# Thymidylate kinase and a nanobody: which edits improve the predicted fit?

The target is thymidylate kinase from the Parcubacteria group.

Target sequence: MFIVFEGGEKVGKTTQLARAKHYLEAQTYTVVFTHEPGGGDQDIRKKLLNKKSILTTEEELDLFCRDRALHIENIIKPALKKSALVLCDRFEPSSIAYQGYGRGMNIEHIREKSKQARQDIWPDLILLLDADPNIVLSREEATSRFDAEKIEFHQKVRQGFLAQAAEDPTRWRVIDATKSMEEVWQEIKKHIDMVMLENKDAFFKT

Starting nanobody: QVQLQESGGGLVQAGGSLRLSCAASGNISNLYLVGWYRQAPGKEREFVAAILRSRDPIYADSVKGRFTISRDNAKNTVYLQMNSLKPEDTAVYYCASLPDGYWGQGTQVTVSS

The predicted pose of the binder on its target:
């Protein structure tokens, strides 16, 4: 089982991921908890997030895909082969949203490069924590190259996530992240419970 | 759980118009994002349009300029206005709640040449 959390900056993903990990471990699942960038190479993560890094959009994508390839080979694929549950903070959808919609890079180019990195591995469930950037970004100081971008960039990133979710409603669930942390958790828990039930017993999927 | 019911399908000549409705009932607290999808015989289901509770729309490229999605939050109803219909728009049209992953039963649209 491979579950990915997606969303723009400051939508509460870190807190919700920690709750999901504890919830699944309490149900006796072996959970592999990971993230991108940095699941493959922490030095790549540092370079990608450092506000002082100067990167072209193509260099940015290359670093993400290089990190993703290592992440797939060393963490995600081995965990899935052992029937562990992988919880991941960001994956290929973030590259489409940020480099594609945010930076203006060709979407199919991103998909082709990322497919080489991820191989045939794709999430069973993608949870999108959606919020208007105007609501969430005014609350905290910028700490990375991405959350320091102007509001127009973050609106484009949001559009990129929503477009991907709309195009694949089987794997994506969209959650209103402006609700309370507890309300958001209850929706996440419901979707996790549903996908885990479908995995255990096919005739209860409906 | 939410229940979704599509209506407004039918037979129409090419160049004509139809308006589809998606009426939501039951547990409607989570109609954050509602989408329209279509499936022609022998084809994969494809995205048509979606709309946020804020009424911000998302369109597939194939329907931009011809179709308009809207919603009436007081009536818990989402509409798809389909103009300049073509024979290739012939399909069963479904609405779905993306937060919940629930689907309606579908409504047939047939566009004759």
């Amino acid at each position: 089982m491979f579950i990915v959390f997606e969303g723009g900056e400051k939508v509460g993903k870190t807190t919700q991921l920690a709750r999901a990990k504890h919830y699944l471990e309490a149900q006796t699942y072996t959970v592999v908890f990971t993230h991108e960038p940095g699941g493959g190479d922490q030095d790549i993560r540092k370079k990608l997030l450092n506000k002082k890094s100067i990167l072209t959009t193509e260099e940015e994508l290359d670093l993400f895909c290089r990190d993703r390839a290592l992440h797939i080979e060393n963490i995600i694929k081995p965990a899935l082969k052992k029937s562990a549950l992988v919880l991941c903070d960001r994956f290929e959808p973030s590259s489409i949203a940020y480099q594609g919609y945010g930076r203006g890079m060709n979407i199919e180019h991103i998909r082709e490069k990322s497919k080489q990195a991820r191989q045939d591995i794709w999430p069973d469930l993608i949870l999108l924590l959606d919020a208007d950037p105007n609501i969430v970004l005014s609350r905290e100081e910028a700490t990375s190259r991405f959350d320091a971008e102007k509001i127009e960039f973050h609106q484009k990133v949001r559009q990129g996530f929503l477009a991907q979710a709309a195009e694949d409603p089987t794997r994506w669930r969209v959650i209103d992240a402006t609700k309370s942390m507890e309300e958001v958790w209850q929706e996440i828990k419901k979707h996790i419970d549903m996908v885990m039930l479908e995995n255990k017993d096919a005739f209860f999927k409906t | 759980q939410v229940q979704l019911q599509e209506s407004g399908g039918g037979l129409v000549q090419a160049g004509g118009s139809l308006r589809l409705s998606c009426a939501a009932s039951g547990n409607i607290s989570n109609l954050y994002l509602v989408g329209w999808y279509r499936q022609a015989p022998g084809k994969e289901r494809e995205f048509v349009a979606a709309i946020l509770r804020s009424r911000d729309p998302i369109y597939a490229d194939s329907v931009k300029g011809r179709f308009t999605i809207s919603r009436d939050n007081a009536k818990n109803t989402v509409y798809l206005q389909m103009n300049s219909l073509k024979p290739e728009d012939t399909a069963v049209y479904y609405c779905a709640s993306l937060p919940d992953g629930y689907w309606g039963q579908g409504t047939q649209v047939t566009v004759s040449s």

Every structure and ranking below is computed, not measured, and any of them may be mistaken.

## 1. Leu52 to Val

The baseline is always the best design so far, which here means the starting nanobody. Residues are counted in sequence along each chain. Leu52 of the binder sits in CDR2 and rests against the target's Leu162, a greasy contact on a helix. The edit keeps the side chain greasy but makes it smaller. Does the smaller residue serve as well?

Result: The design ranks far worse, and the baseline stays as it is. The model finds no reliable placement for Val52. Valine is one carbon shorter than leucine, so it may fill the space beside Leu162 less well.

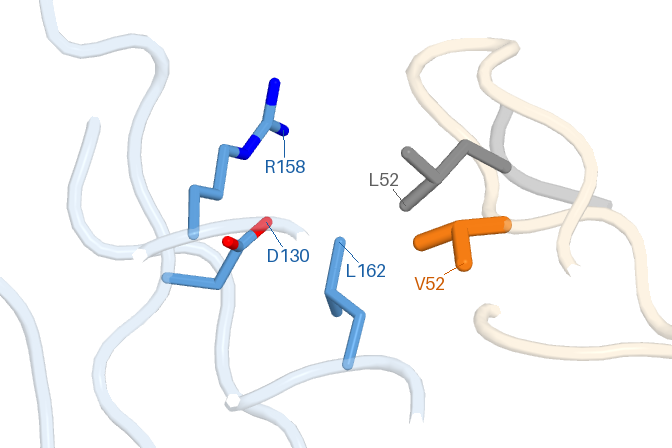
Leu52 to Val, with the old side chain in gray, the new one in orange and the target's Asp130, Arg158 and Leu162 in blue. In every panel, a dashed line is a polar contact in that particular model; a bond that most other predictions lack is treated as absent in the text.

## 2. Leu33 to Tyr

Leu33, in CDR1, lies against the target's Val174 on a strand. The edit brings in a bulky aromatic ring with a polar hydroxyl. Can this position use a tyrosine?

Result: It ranks far worse than the baseline, which is kept. No trustworthy pose emerges, so there are no new contacts to interpret. Tyrosine is larger and more polar than leucine, and one or both traits may suit this greasy spot poorly.

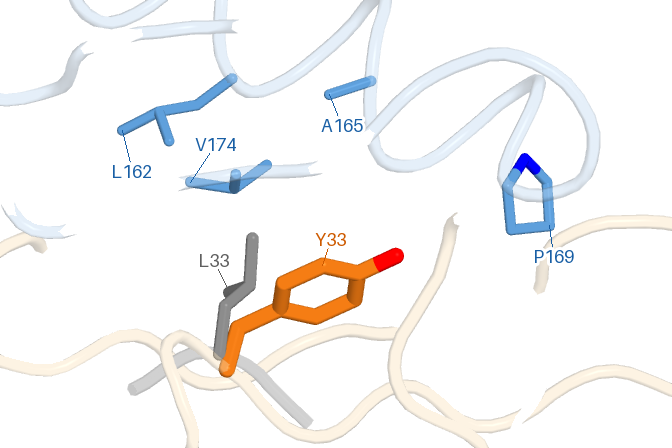
Leu33 to Tyr, the variant laid onto the earlier design's pose, with the target's Leu162, Ala165, Pro169 and Val174.

## 3. Pro99 to Arg with Gly101 to Asp

Both edits fall in CDR3. Pro99 uses its backbone to hydrogen-bond the target's His191, while Gly101 makes only marginal contact with the target's Arg173. The edits add a positive charge at 99 and a negative one at 101. Do the new charges find partners?

Result: One does, yet the design ranks far worse and is not carried forward. Arg99 forms a salt bridge with the target's Glu187, but Asp101 holds no steady contact. Elsewhere, the binder's Asn30 loses its hydrogen bond to Glu187 and Leu33 loses its contact with Val174. The new charge pair apparently does not make up for the damage, though this pair of edits cannot show which one causes it.

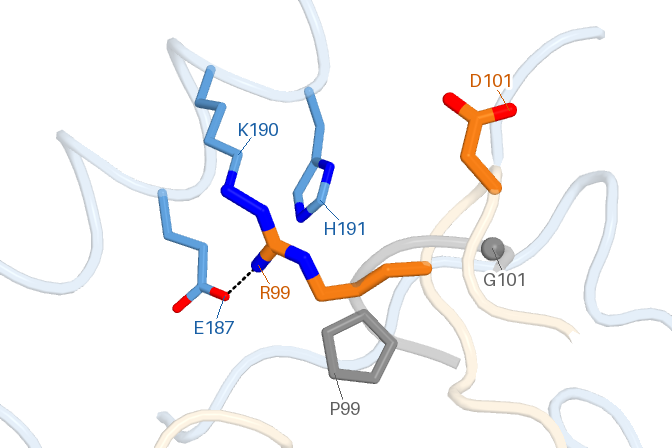
Pro99 to Arg and Gly101 to Asp, the old binder laid onto the new pose, with the target's Glu187, Lys190 and His191.

## 4. Gly101 to Asp

Now the second of those edits is made alone on the same baseline. Gly101 has no side chain and only grazes the target's Arg173. Would an aspartate, opposite in charge to that arginine, do more?

Result: No; this design also ranks far worse, and the baseline stands. Asp101 settles into no lasting contact. Ile58 now touches the target's Ala163 and Pro99 touches Val174, but three contacts go: Asn30 with Glu187, Tyr37 against Ala166, and the backbone hydrogen bond from Pro99 to His191. Opposite charge alone evidently isn't enough, and the added bulk where glycine had none may disturb the loop. This edit is harmful by itself in the predictions, so the share of Pro99 to Arg in the previous design remains unknown.

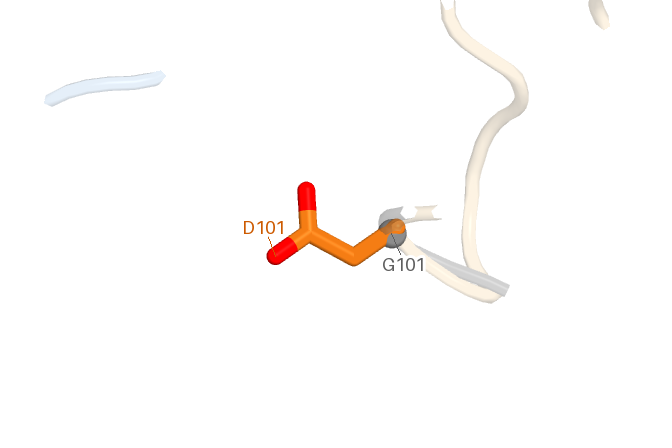
Gly101 to Asp, the old binder laid onto the new pose; no target residue is close enough to be drawn.

## 5. Tyr32 to Trp

Tyr32, in CDR1, hydrogen-bonds to the target's Asp130 and Arg158 and lies against Asp130, Val174 and Asp176. Tryptophan is also aromatic, but larger and without the hydroxyl. Is an aromatic ring all that matters here?

Result: Apparently not. The design ranks far worse, with no dependable pose, and the baseline is unchanged. The extra size, the missing hydroxyl or both could be to blame.

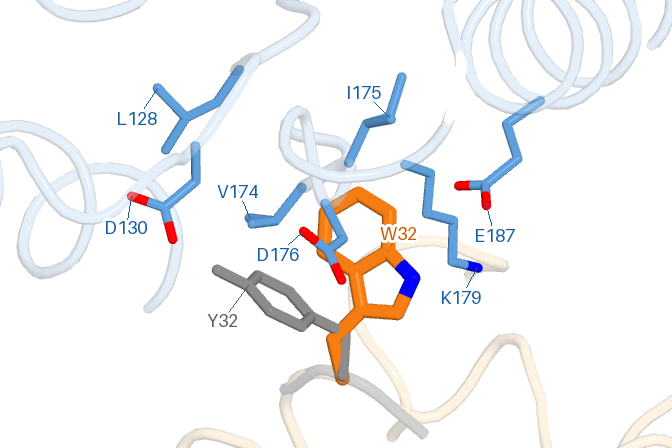
Tyr32 to Trp, the variant laid onto the earlier design's pose, with the target's Leu128, Asp130, Val174, Ile175, Asp176, Lys179 and Glu187.

## 6. Tyr32 to Ser with Arg53 to Phe

Two positions change at once. Tyr32 has the contacts just described; Arg53, in CDR2, forms a salt bridge with the target's Asp176 while sitting near the like-charged Lys179. Serine keeps a hydroxyl but loses the ring, and phenylalanine swaps charge for a greasy ring. Can the interface absorb both?

Result: The design ranks far worse and is dropped. Neither new residue is placed with confidence. Serine is too small to replace the tyrosine ring, and phenylalanine cannot pair with Asp176, but the two effects cannot be separated.

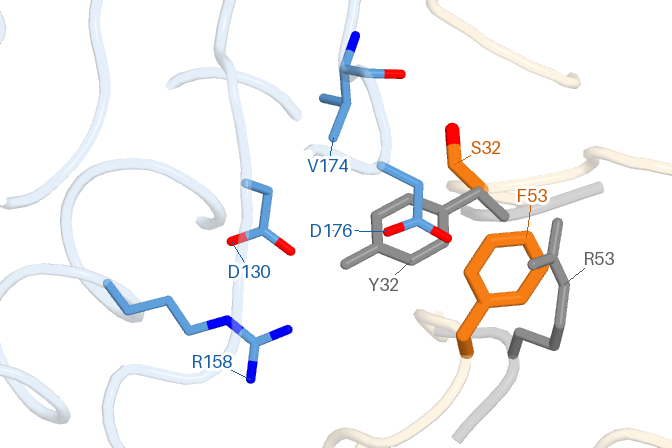
Tyr32 to Ser and Arg53 to Phe, the variant laid onto the earlier design's pose, with the target's Asp130, Arg158, Val174 and Asp176.

## 7. Tyr32 to Arg with Arg53 to Asp

The same two positions change again. This time a positive charge replaces Tyr32, near the target's Asp130 and Asp176 but also its Arg158, and a negative charge replaces Arg53, facing Asp176 and Lys179. Does rearranging the charges help?

Result: It ranks far worse than the baseline, which carries on unaltered. Again the pose is unreliable. Each new charge has a like-charged target residue nearby, which may work against it, although the paired edits leave the blame unassigned.

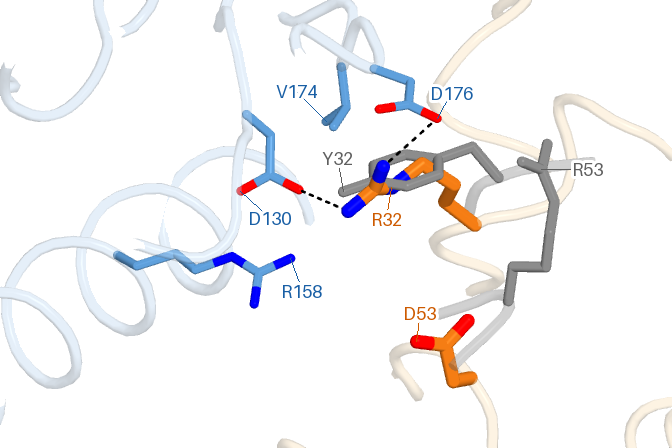
Tyr32 to Arg and Arg53 to Asp, with the target's Asp130, Arg158, Val174 and Asp176.

## 8. Ile58 to Leu

Ile58, in CDR2, rests against the target's Leu162. Leucine has the same number of atoms and is just as greasy; only the branching differs. Does that shape matter?

Result: The design ranks better, and Leu58 joins the baseline. The new side chain meets Leu162 just as the old one did, so the contacts don't explain the gain. A closer fit of leucine's shape is possible, but that is a guess.

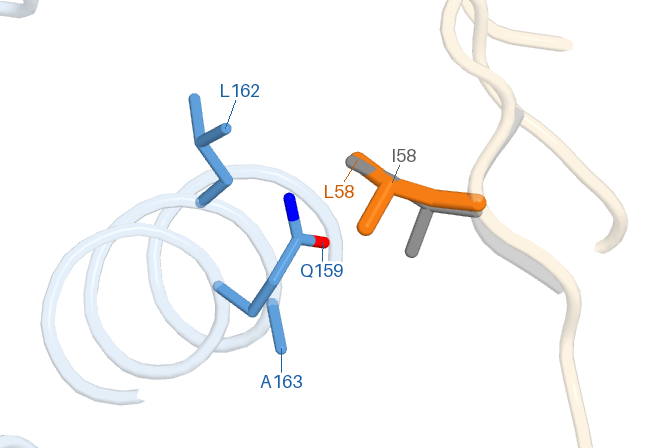
Ile58 to Leu, with the target's Gln159, Leu162 and Ala163.

## 9. Asn30 to Arg with Tyr32 to Asn

Both edits are in CDR1. Asn30 hydrogen-bonds to the target's Glu187. Tyr32 keeps its hydrogen bonds to Asp130 and Arg158, and in the current baseline it also touches Ile175 beside Asp130, Val174 and Asp176. Arginine could in principle pair with Glu187, and asparagine is polar but has no ring. What becomes of the site?

Result: The binder shifts to a different pose and ranks far worse, so the baseline is kept. Arg30 finds no steady partner, while Asn32 hydrogen-bonds to Gln159 and touches Leu162. Losing the tyrosine ring may loosen the original arrangement, but Arg30 could also contribute.

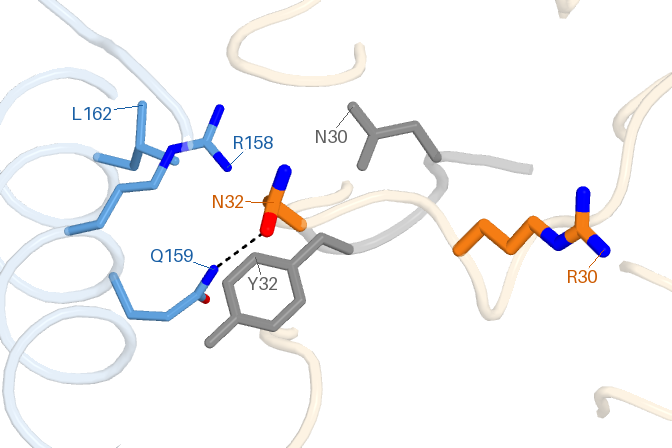
Tyr32 to Asn and Asn30 to Arg, the old binder laid onto the new pose, with the target's Arg158, Gln159 and Leu162.

## 10. Leu52 to Ile

Leu52 still rests against the target's Leu162. Isoleucine matches it in atom count and greasiness, the reverse of the swap made at position 58. Is position 52 as accommodating?

Result: The design ranks far worse, without a reliable pose, and the baseline holds. Isoleucine, like the valine tried earlier, branches right next to the backbone, and that shape may not suit this spot.

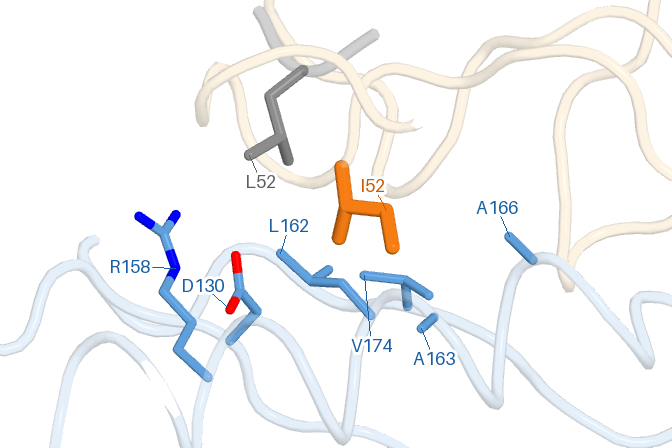
Leu52 to Ile, the variant laid onto the earlier design's pose, with the target's Asp130, Arg158, Leu162, Ala163, Ala166 and Val174.

## 11. Leu33 to Met with Pro57 to Ala

Leu33 touches the target's Val174. Pro57, in CDR2, has no steady contact with the target. Methionine is greasy, long and flexible; alanine is small. What does the pair do?

Result: It ranks better, and both edits enter the baseline. Met33 now reaches Leu162 as well as Val174, and Ala57 remains out of contact. The backbone of Leu98 gains a hydrogen bond with the backbone of Val174, while Asn30 loses its bond to Glu187. Methionine's longer side chain may account for the wider greasy contact, but the gain belongs to the pair until the edits are tested apart.

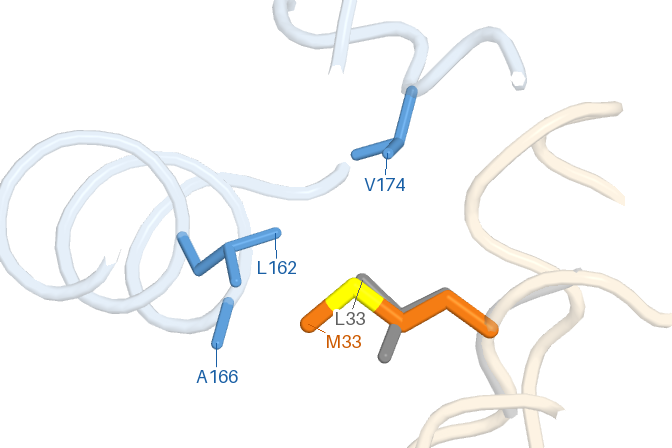
Leu33 to Met, with the target's Leu162, Ala166 and Val174.

## 12. Gly101 to Asp, on the updated baseline

Gly101 still only skims the target's Arg173. The surrounding interface now includes Met33, Ala57 and Leu58. Does the aspartate fare differently in this setting?

Result: It ranks far worse once more, and the baseline remains. Asp101 again makes no lasting contact. Asp56 gains a salt bridge with the target's Arg158, but Met33 loses Leu162, Leu58 loses Ala163, and the backbone bond between Leu98 and Val174 disappears. As before, added bulk at a glycine is a plausible cause.

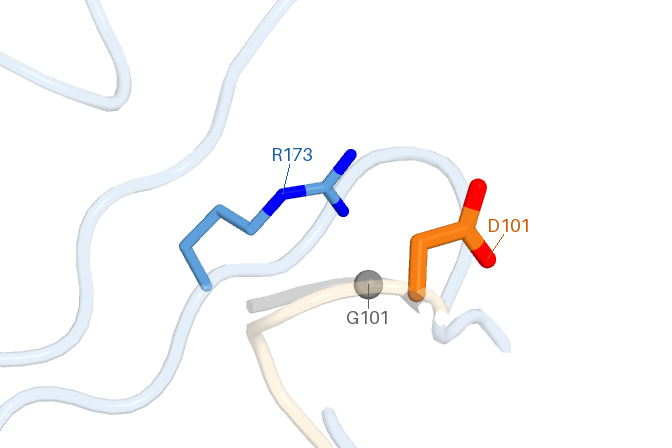
Gly101 to Asp, with the target's Arg173.

## 13. Leu52 to Val with Leu58 to Pro

Both CDR2 residues touch the target's Leu162, and Leu58 also touches Ala163. The edits put a shorter side chain at 52 and a rigid one at 58. Can the greasy patch survive?

Result: The contacts survive, but the design ranks far worse and is set aside. Val52 still meets Leu162, and Pro58 still meets Leu162 and Ala163. Phe47 gains contact with the target's Glu167, while Tyr32 loses its hydrogen bond to Arg158 and Leu98 its backbone bond to Val174. Touching the same residues need not mean filling the space equally well; how much the proline matters cannot be told.

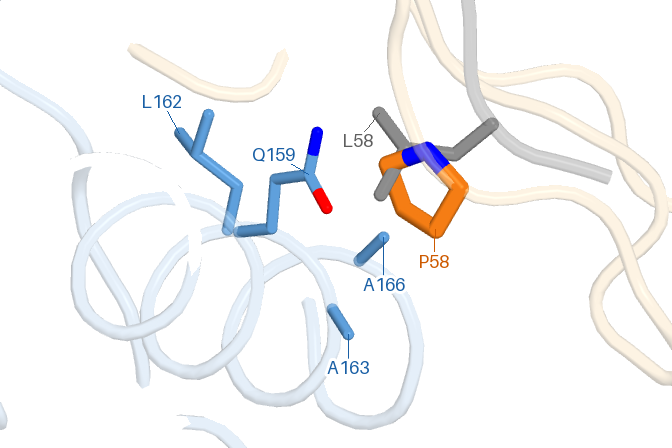
Leu58 to Pro, with the target's Gln159, Leu162, Ala163 and Ala166.

## 14. Tyr32 to Phe

This edit removes only the hydroxyl from Tyr32, the group that lets its side chain hydrogen-bond to the target's Asp130 and Arg158. The ring stays. Is the ring sufficient?

Result: The design ranks far worse, and the baseline is retained. Phe32 still lies against Asp130, Val174 and Asp176, and Asn30 even regains its bond to Glu187, but both hydrogen bonds from position 32 are gone. The likely reason is that polar Asp130 and Arg158 are left without the hydroxyl.

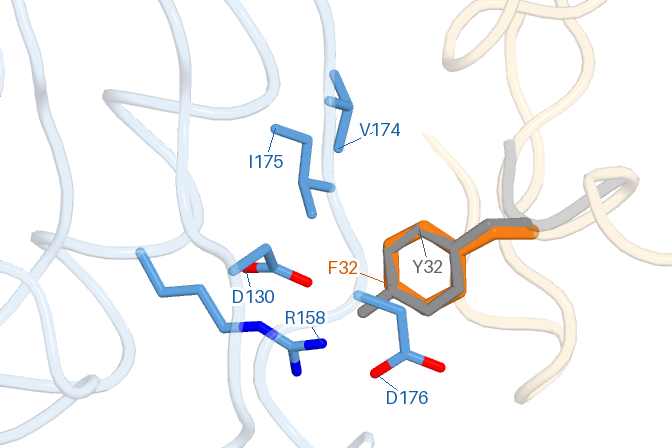
Tyr32 to Phe, with the target's Asp130, Arg158, Val174, Ile175 and Asp176.

## 15. Pro99 to Ser

Pro99 hydrogen-bonds to the target's His191 through its backbone. Serine is small and polar, and it too can offer that backbone. Does the exchange cost anything?

Result: It ranks better, and Ser99 is carried forward. The backbone bond to His191 persists. Asn30 regains its hydrogen bond to Glu187 and Tyr32 touches Ile175, though Tyr32 gives up its bond to Arg158. Because the His191 bond comes from the backbone, a small side chain can change without breaking it; what produces the gain is less clear.

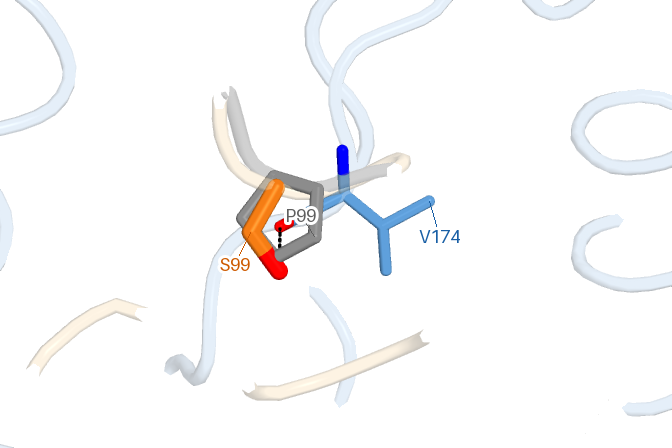
Pro99 to Ser, with the target's Val174.

## The best design

The last design is the best overall. It carries Leu33 to Met, Pro57 to Ala, Ile58 to Leu and Pro99 to Ser, and ranks far better than the starting nanobody.

Final nanobody: QVQLQESGGGLVQAGGSLRLSCAASGNISNLYMVGWYRQAPGKEREFVAAILRSRDALYADSVKGRFTISRDNAKNTVYLQMNSLKPEDTAVYYCASLSDGYWGQGTQVTVSS

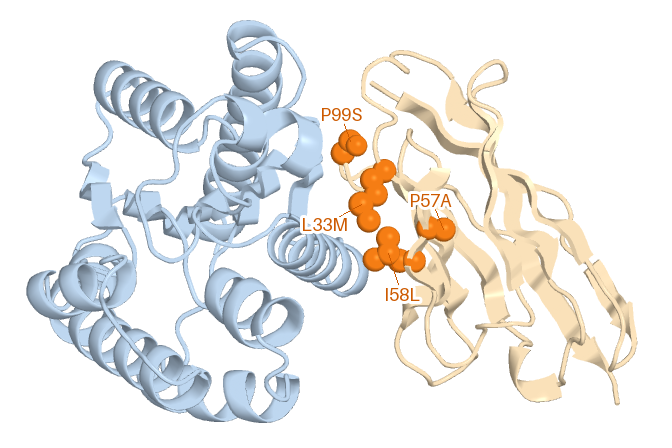
The whole final complex, with the target in pale blue, the binder in pale orange and the side chains that differ from the start as orange spheres.

## What this target wants from a binder

The predictions favor a tyrosine at position 32 above all. Its ring lies along the target's Asp130 and Val174 to Asp176, and its hydroxyl bonds to Asp130. Phenylalanine and tryptophan each fail alone; serine, arginine and asparagine fail alongside other edits. The bond to Arg158 looks less essential, since the best design lacks it.

Around the target's Leu162, the predictions favor greasy side chains of particular shapes: leucine at 52, where valine and isoleucine both fail, and leucine over isoleucine at 58. At 33, methionine appears in a winning pair, while tyrosine fails.

In CDR3, glycine at 101 is worth keeping, since aspartate fails in two settings. Position 99 accepts a small serine while its backbone holds His191; arginine there was tried only beside the harmful aspartate. Asp100 pairs with the target's Lys190, and Arg53 with Asp176. Both suit their partners' charges, but Asp100 was never changed and Arg53 never changed alone, so their weight is unproven. The same caution covers Tyr37, Phe47 and Trp103, which add greasy contacts around the target's Ala166 and Pro169.

The main thing to avoid is trusting one new contact, even a salt bridge, if it disturbs the rest of the interface.